User: What surface does this minibinder cover on its target, a PadR N-terminal domain-containing transcription regulator from Actinomycetes?

Target: MAGALTPLAVSVLALLAERAMHPYEMYQLLLDRHEDELVKVRPGSLYHTVERLDGLGHVRACGTERSGNRPERTTYEITSTGRAALRWRLLEMLNAPVNEYPEFPVALSESHNLPADQVVNQLTDRVHALEGEIDRLTDFIDQARADDVPETYWCAADYLRAVQRAERDWIATLIHRLEHQELAWPHHSKS

Starting binder: YREEFARMFSEESQAELRRLFHARFGPGADFENFVYQVFDAARNDNDDAPDEYWDLYDDFVMLP

A model of the two together, with the target as the first chain:
Amino acid sequence: MAGALTPLAVSVLALLAERAMHPYEMYQLLLDRHEDELVKVRPGSLYHTVERLDGLGHVRACGTERSGNRPERTTYEITSTGRAALRWRLLEMLNAPVNEYPEFPVALSESHNLPADQVVNQLTDRVHALEGEIDRLTDFIDQARADDVPETYWCAADYLRAVQRAERDWIATLIHRLEHQELAWPHHSKS
Amino acid sequence: YREEFARMFSEESQAELRRLFHARFGPGADFENFVYQVFDAARNDNDDAPDEYWDLYDDFVMLP
Repeated sequence: MAGALTPLAVSVLALLAERAMHPYEMYQLLLDRHEDELVKVRPGSLYHTVERLDGLGHVRACGTERSGNRPERTTYEITSTGRAALRWRLLEMLNAPVNEYPEFPVALSESHNLPADQVVNQLTDRVHALEGEIDRLTDFIDQARADDVPETYWCAADYLRAVQRAERDWIATLIHRLEHQELAWPHHSKS
Repeated sequence: YREEFARMFSEESQAELRRLFHARFGPGADFENFVYQVFDAARNDNDDAPDEYWDLYDDFVMLP
């Protein structure tokens, strides 16, 4: 638990395994490569993640540049310990499923507390949101394929899209069943 | 978190962040609490600090 590399830490180490770079550059590369679809990224958290990795000995400063009154720009490089930590964490993440306790299944399990028409209305909005996300991932994948990017670099996006399509399809089926009274619903007032 | 802040940023950078903070939130705003909340949230891998504090801090670390 304590000491486990977060997904953002994994992303930082993976970038630094390619070459040494400044956190500003790490952030830009994560955005340019659409890694923010996989990992929650904000600049402040990125800087702290690098500091934490430095404290663990997984990265180290290898250059500092200063221009005028700007904050210092420190270039970091991955260490041998950092490369080992990255490899072990990736193996662990691939092997062991983790229950993240998402809130949506809880809402579904308790949705009988609402009139069916309200549930349909909310789920319809959710389907539209999922369709937008699926379209965004599709655009990314289509562009990567058009640019002849090897599949190993976009297969995670394809996985996310497959999961979102499954969620969308399941919800659309539930909506249909509710609209056509194919699913028994507790008797509640329609207010 | 004062020691971590001093380790991460030069005295010039610390002074600049303090100046930006007071320009945004007023001379009476509590800079030490701002640093505490952002650093505590970052250390615990969460976003519990106020959004306006995060906005300032994110902008600061991304200054060209």

Advisor: It covers a target helix bearing Pro43, Gly44, Tyr47, His48, Glu51 and Arg52, and the neighbouring Tyr24 and Tyr27. Positively charged target loops flank this patch, one with Lys40 and Arg42, another with Arg66, Arg70 and Pro71. All structures and binding outcomes here are computed predictions, not measurements.

User: What does Val61→Ile do in the binder's fourth helix?

Advisor: The mutant is about as likely to bind as the start, by the model. Both side chains rest against the target's Pro43 and Tyr47, although the backbone hydrogen bond to Tyr47 disappears with isoleucine. The extra carbon seems to fit without adding anything useful, and the start remains the current lead.

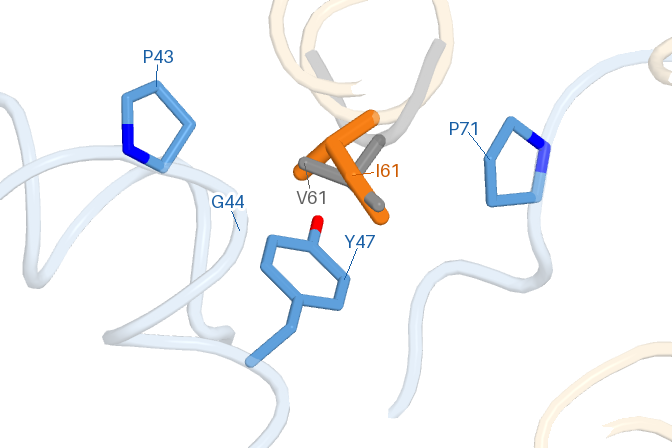
Val61→Ile is shown near the target's Pro43 and Tyr47, with the old side chain gray, the new one orange and target residues blue. The close-ups each come from a single predicted structure, whose polar contacts are dashed; the discussion ignores those that don't recur across predictions.

User: What about Glu12→Asp in the second helix?

Advisor: The predicted chance of binding hardly moves, so Glu12 stays. The shorter aspartate gives up a salt bridge to the target's Arg66 and only grazes that loop, while the binder's Ser10 loses its hydrogen bond to target Glu72. These polar contacts apparently contribute little.

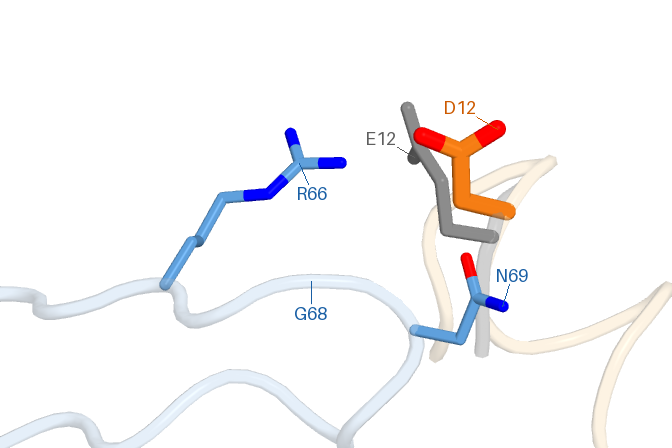
Glu12→Asp is shown beside the target's Arg66, Gly68 and Asn69.

User: How do the loop mutations Asp45→Glu and Leu63→Gly fare together?

Advisor: By the model, this mutant is more likely to bind, and it becomes the current lead. Glu45 keeps aspartate's salt bridge to the target's Arg52 and also reaches Thr6 and Leu8, lying against both and hydrogen bonding to Thr6. Gly63 gives up leucine's contact with target Pro71.

Elsewhere, the binder's Ser13 bonds to the backbone of target Asn69, and its Asp59 gains a salt bridge and a backbone hydrogen bond to target Arg70. Binder Arg7, Ser10 and Ala42 lose polar links to target Glu51, Glu72 and Arg52, respectively. Either the longer acid or a more flexible tail could help, but their effects cannot be separated.

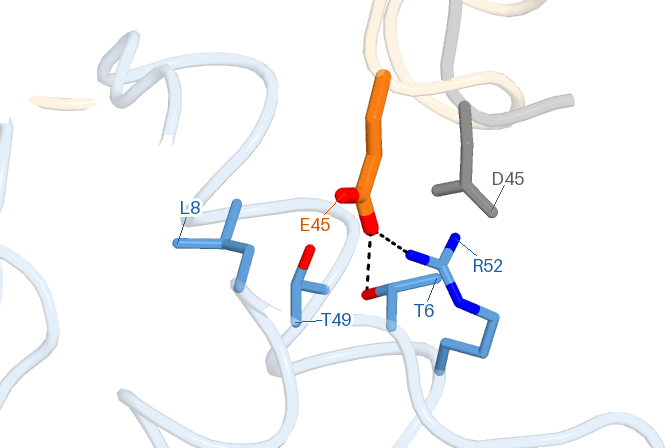
Asp45→Glu is shown among the target's Thr6, Leu8, Thr49 and Arg52.

User: And Leu20→Trp in the second helix, with Phe60→Tyr in the fourth?

Advisor: The pair is less likely to bind than the current lead, according to the model, and is dropped. Neither residue at position 20 holds a lasting contact with the target. Phe60 lies against the target's Arg70 and Pro71, whereas Tyr60 does not settle there, and the binder's Asp59 loses its salt bridge to Arg70. New links from binder Glu4 to target His48 and binder Arg7 to target Glu51 do not compensate. Loosening around Arg70 is a plausible cause, though either mutation could be responsible.

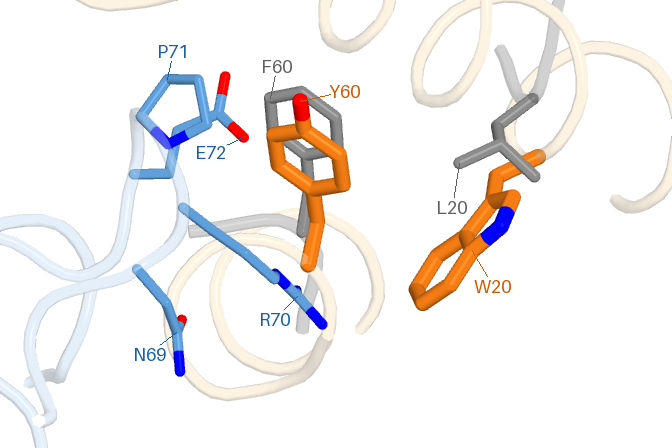
Phe60→Tyr and Leu20→Trp are shown with the target's Asn69, Arg70, Pro71 and Glu72.

User: What happens with Arg43→Glu in the binder's third helix?

Advisor: Binding becomes more likely in the model, making this mutant the current lead. The old arginine only brushes the target's Arg52, which carries the same charge. Glutamate forms a salt bridge with it and a hydrogen bond to target His48, and the binder's Met62 gains contact with target Leu46. Replacing repulsion with attraction probably explains the gain.

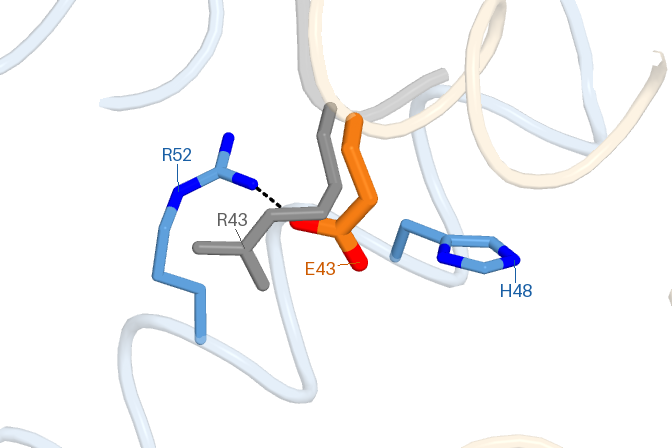
Arg43→Glu is shown next to the target's His48 and Arg52.

User: How does Leu20→Tyr do?

Advisor: The model rates it less likely to bind, so leucine stays. Leu20 has a glancing contact with the target's Arg70, while tyrosine finds no consistent partner, and the binder's Phe60 comes away from Arg70. A bulky ring here may disturb the neighbouring packing, which would also fit the tryptophan mutant.

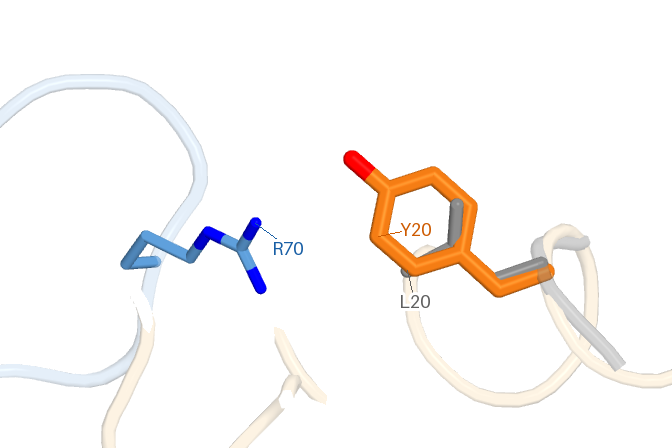
Leu20→Tyr is shown with the target's Arg70.

User: What about Phe9→Lys, in the loop after the first helix?

Advisor: This mutant is far less likely to bind, by the model, and is set aside. Phe9 nestles against the target's Tyr47 and Pro71. Lysine instead pairs with target Glu51, and the binder's Met8 loses its hold on Tyr47, His48 and Glu51. A salt bridge seems a poor exchange for that much nonpolar packing.

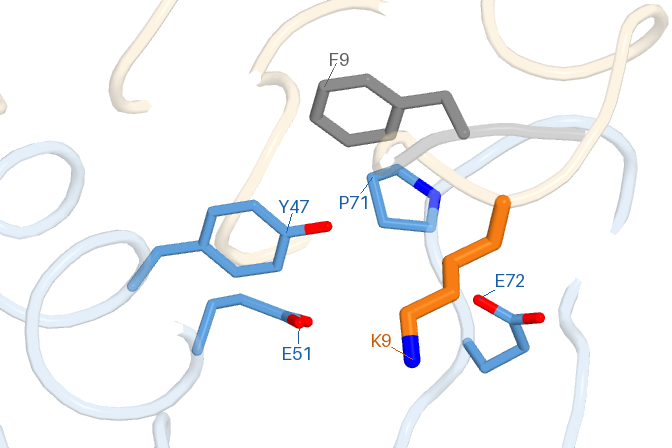
Phe9→Lys is shown among the target's Tyr47, Glu51, Pro71 and Glu72.

User: And Asp58→Tyr in the fourth helix?

Advisor: Predicted binding becomes far less likely, and the current lead keeps Asp58. That aspartate forms a salt bridge with the target's Arg42, touches Pro43 and hydrogen bonds to the backbone of Gly44. The mutant cannot be placed reliably on the target, so its contacts are unknown. A small acid suits the exposed backbone amides at the start of a helix, where a large neutral ring probably cannot substitute.

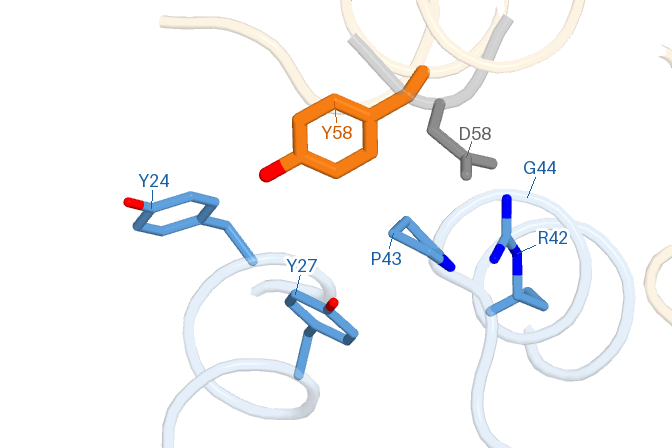
Asp58→Tyr is shown with the target's Arg42, Pro43 and Gly44.

User: What does Leu20→Glu do?

Advisor: It leaves the modelled likelihood of binding about the same and is not carried forward. Glutamate turns leucine's faint contact with target Arg70 into a salt bridge, and the backbone of binder Pro64 bonds to target Arg73. Such contacts may gain little because they compete with water.

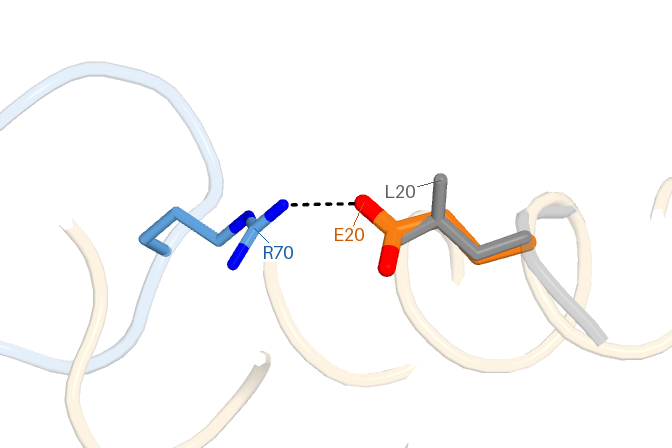
Leu20→Glu is shown beside the target's Arg70.

User: How about Phe60→Ile?

Advisor: By the model, the mutant is far less likely to bind, so Phe60 is retained. Isoleucine still meets the target's Pro71 but loses Arg70, and the binder's Asp47 loses its salt bridge to target Arg42. A flat ring probably covers this target loop better than a branched side chain, though the earlier mutant containing Tyr60 cautions that not every ring may serve.

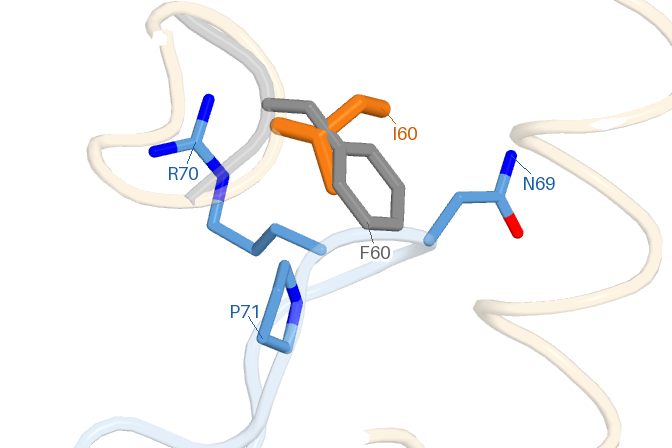
Phe60→Ile is shown near the target's Asn69, Arg70 and Pro71.

User: What comes of Glu45→Met?

Advisor: Binding is less likely in the prediction, and Glu45 stays. Methionine lies against the target's Leu8 and Ser45 but lacks glutamate's hydrogen bond to Thr6 and salt bridge to Arg52. A new backbone bond from binder Pro64 to target Arg73 does not make up the difference. The position appears to need charge as well as reach.

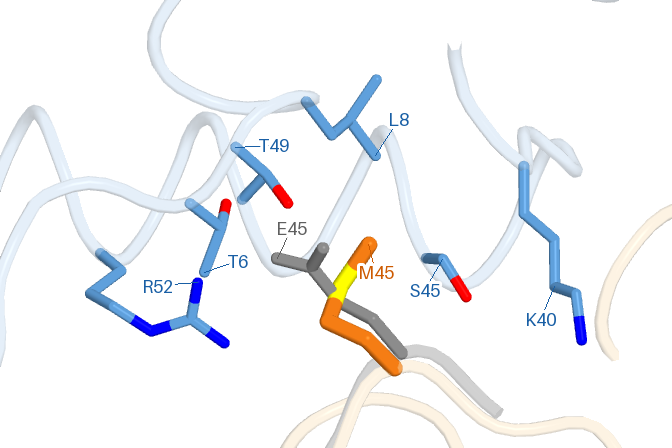
Glu45→Met is shown among the target's Thr6, Leu8, Ser45 and Arg52.

User: And Ser13→Thr in the second helix?

Advisor: The model finds the two about equally likely to bind, so the current lead is unchanged. Serine bonds to the target's backbone at Arg70, while threonine bonds at Asn69 and touches Pro71. The binder's Val61 meanwhile loses contact with target Pro43, so small gains and losses may cancel.

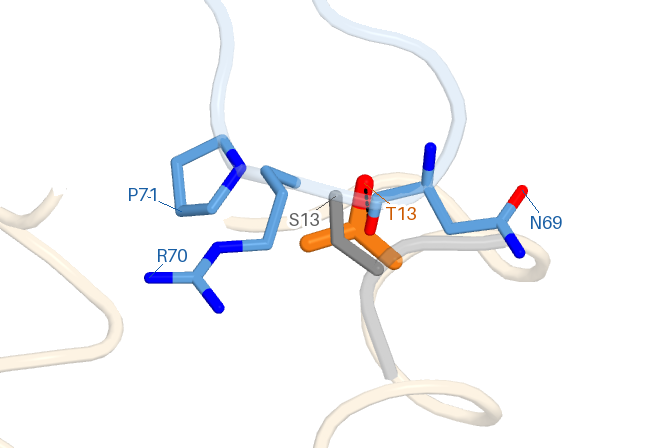
Ser13→Thr is shown beside the target's Asn69, Arg70 and Pro71.

User: What about Met8→Arg in the first helix, together with Met62→Phe in the fourth?

Advisor: Together they make binding less likely, by the model, and neither is kept. Met8 spans the target's Tyr47, His48 and Glu51. Arginine stays against His48, hydrogen bonds to it and pairs with Glu51, but leaves Tyr47. Phe62 retains the target's Pro23, Tyr24 and Pro43 while trading Leu46 for Tyr27. The binder's Trp54 gains contact with target Gly44, and its Asp47 loses the bridge to target Arg42. The lost contacts may outweigh the new ones, but neither mutation can be blamed alone.

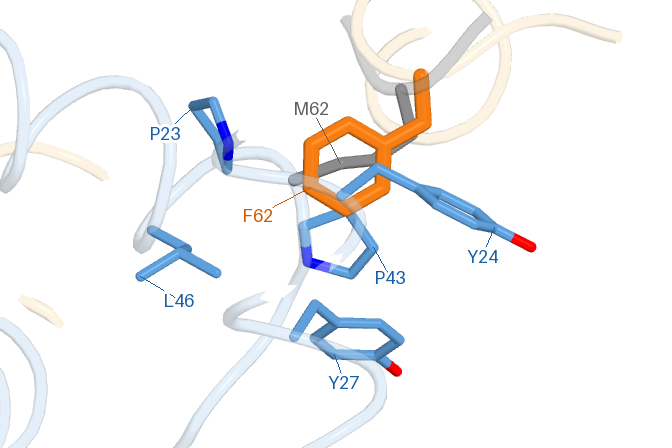
Met62→Phe is shown among the target's Pro23, Tyr24, Tyr27, Pro43 and Leu46.

User: How do Glu4→Lys in the first helix and Tyr57→Ile in the fourth fare?

Advisor: The model makes this mutant far less likely to bind, and both mutations are discarded. In the current lead, Glu4 only skims the target's His48, whereas Tyr57 covers Gly44 and His48 and hydrogen bonds to the histidine. No trustworthy arrangement emerges for the mutant complex. Losing tyrosine looks the likelier cause, although the charge reversal could contribute.

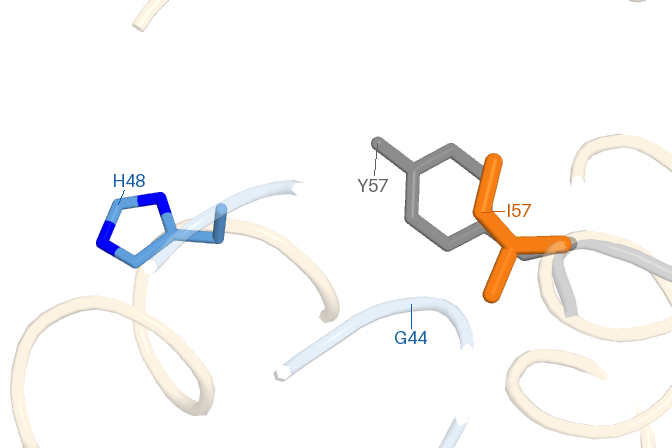
Tyr57→Ile is shown with the target's Gly44 and His48.

User: What does Trp54→Leu do in the fourth helix?

Advisor: It yields a mutant more likely to bind, by the model, which becomes the current lead. Leucine leans on the target's Arg42, as tryptophan does. Around it, the binder's Asp55 gains a salt bridge to Arg42 and Asp58 now presses against that arginine, while the backbone of binder Phe60 bonds to target Arg70. The smaller side chain may let the nearby acids close in.

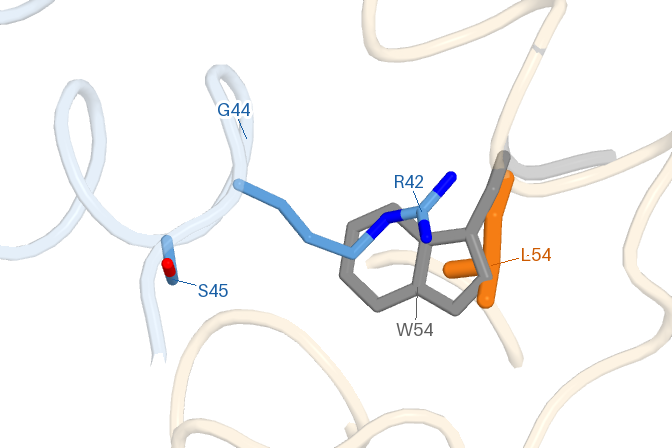
Trp54→Leu is shown near the target's Arg42, Gly44 and Ser45.

User: Which design ranks best overall?

Advisor: The one combining Arg43→Glu, Asp45→Glu, Trp54→Leu and Leu63→Gly. By the model, it is far more likely to bind than the start, and its interface is predicted with confidence.

Its sequence is: YREEFARMFSEESQAELRRLFHARFGPGADFENFVYQVFDAAENENDDAPDEYLDLYDDFVMGP

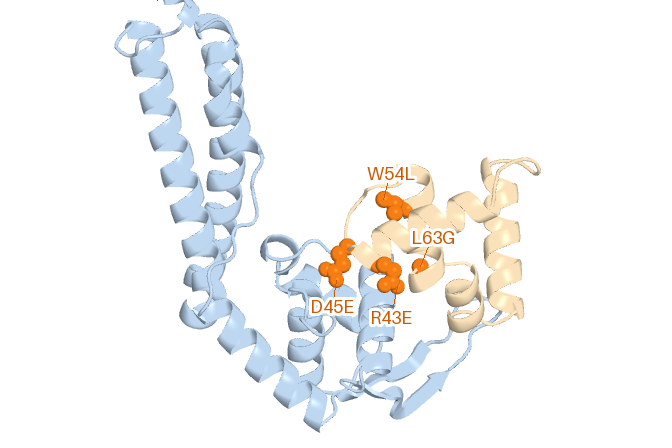
The whole final complex is shown with the target pale blue, the binder pale orange and the side chains that differ from the start as orange spheres.

User: So what does this target want from a binder?

Advisor: The predictions favor acids facing the target's Arg42 and Arg52: binder Glu43 and Glu45 at Arg52, and Asp58 at Arg42, joined by Asp47 and Asp55, with leucine preferred to tryptophan at position 54. Salt bridges from binder positions 12 and 20 make little difference.

They also favor aromatic packing, with binder Phe9 on target Tyr47 and Pro71, and Phe60 on Arg70 and Pro71. Binder Tyr57 over target Gly44 and His48, methionines at 8 and 62, and glycine at 63 look worth keeping, though that evidence comes from paired mutations.

The binder changes they disfavor are a positive charge at 9 or 43, a bulky ring at 20 or 58, a nonpolar replacement for Glu45, and a branched aliphatic side chain in place of Phe60.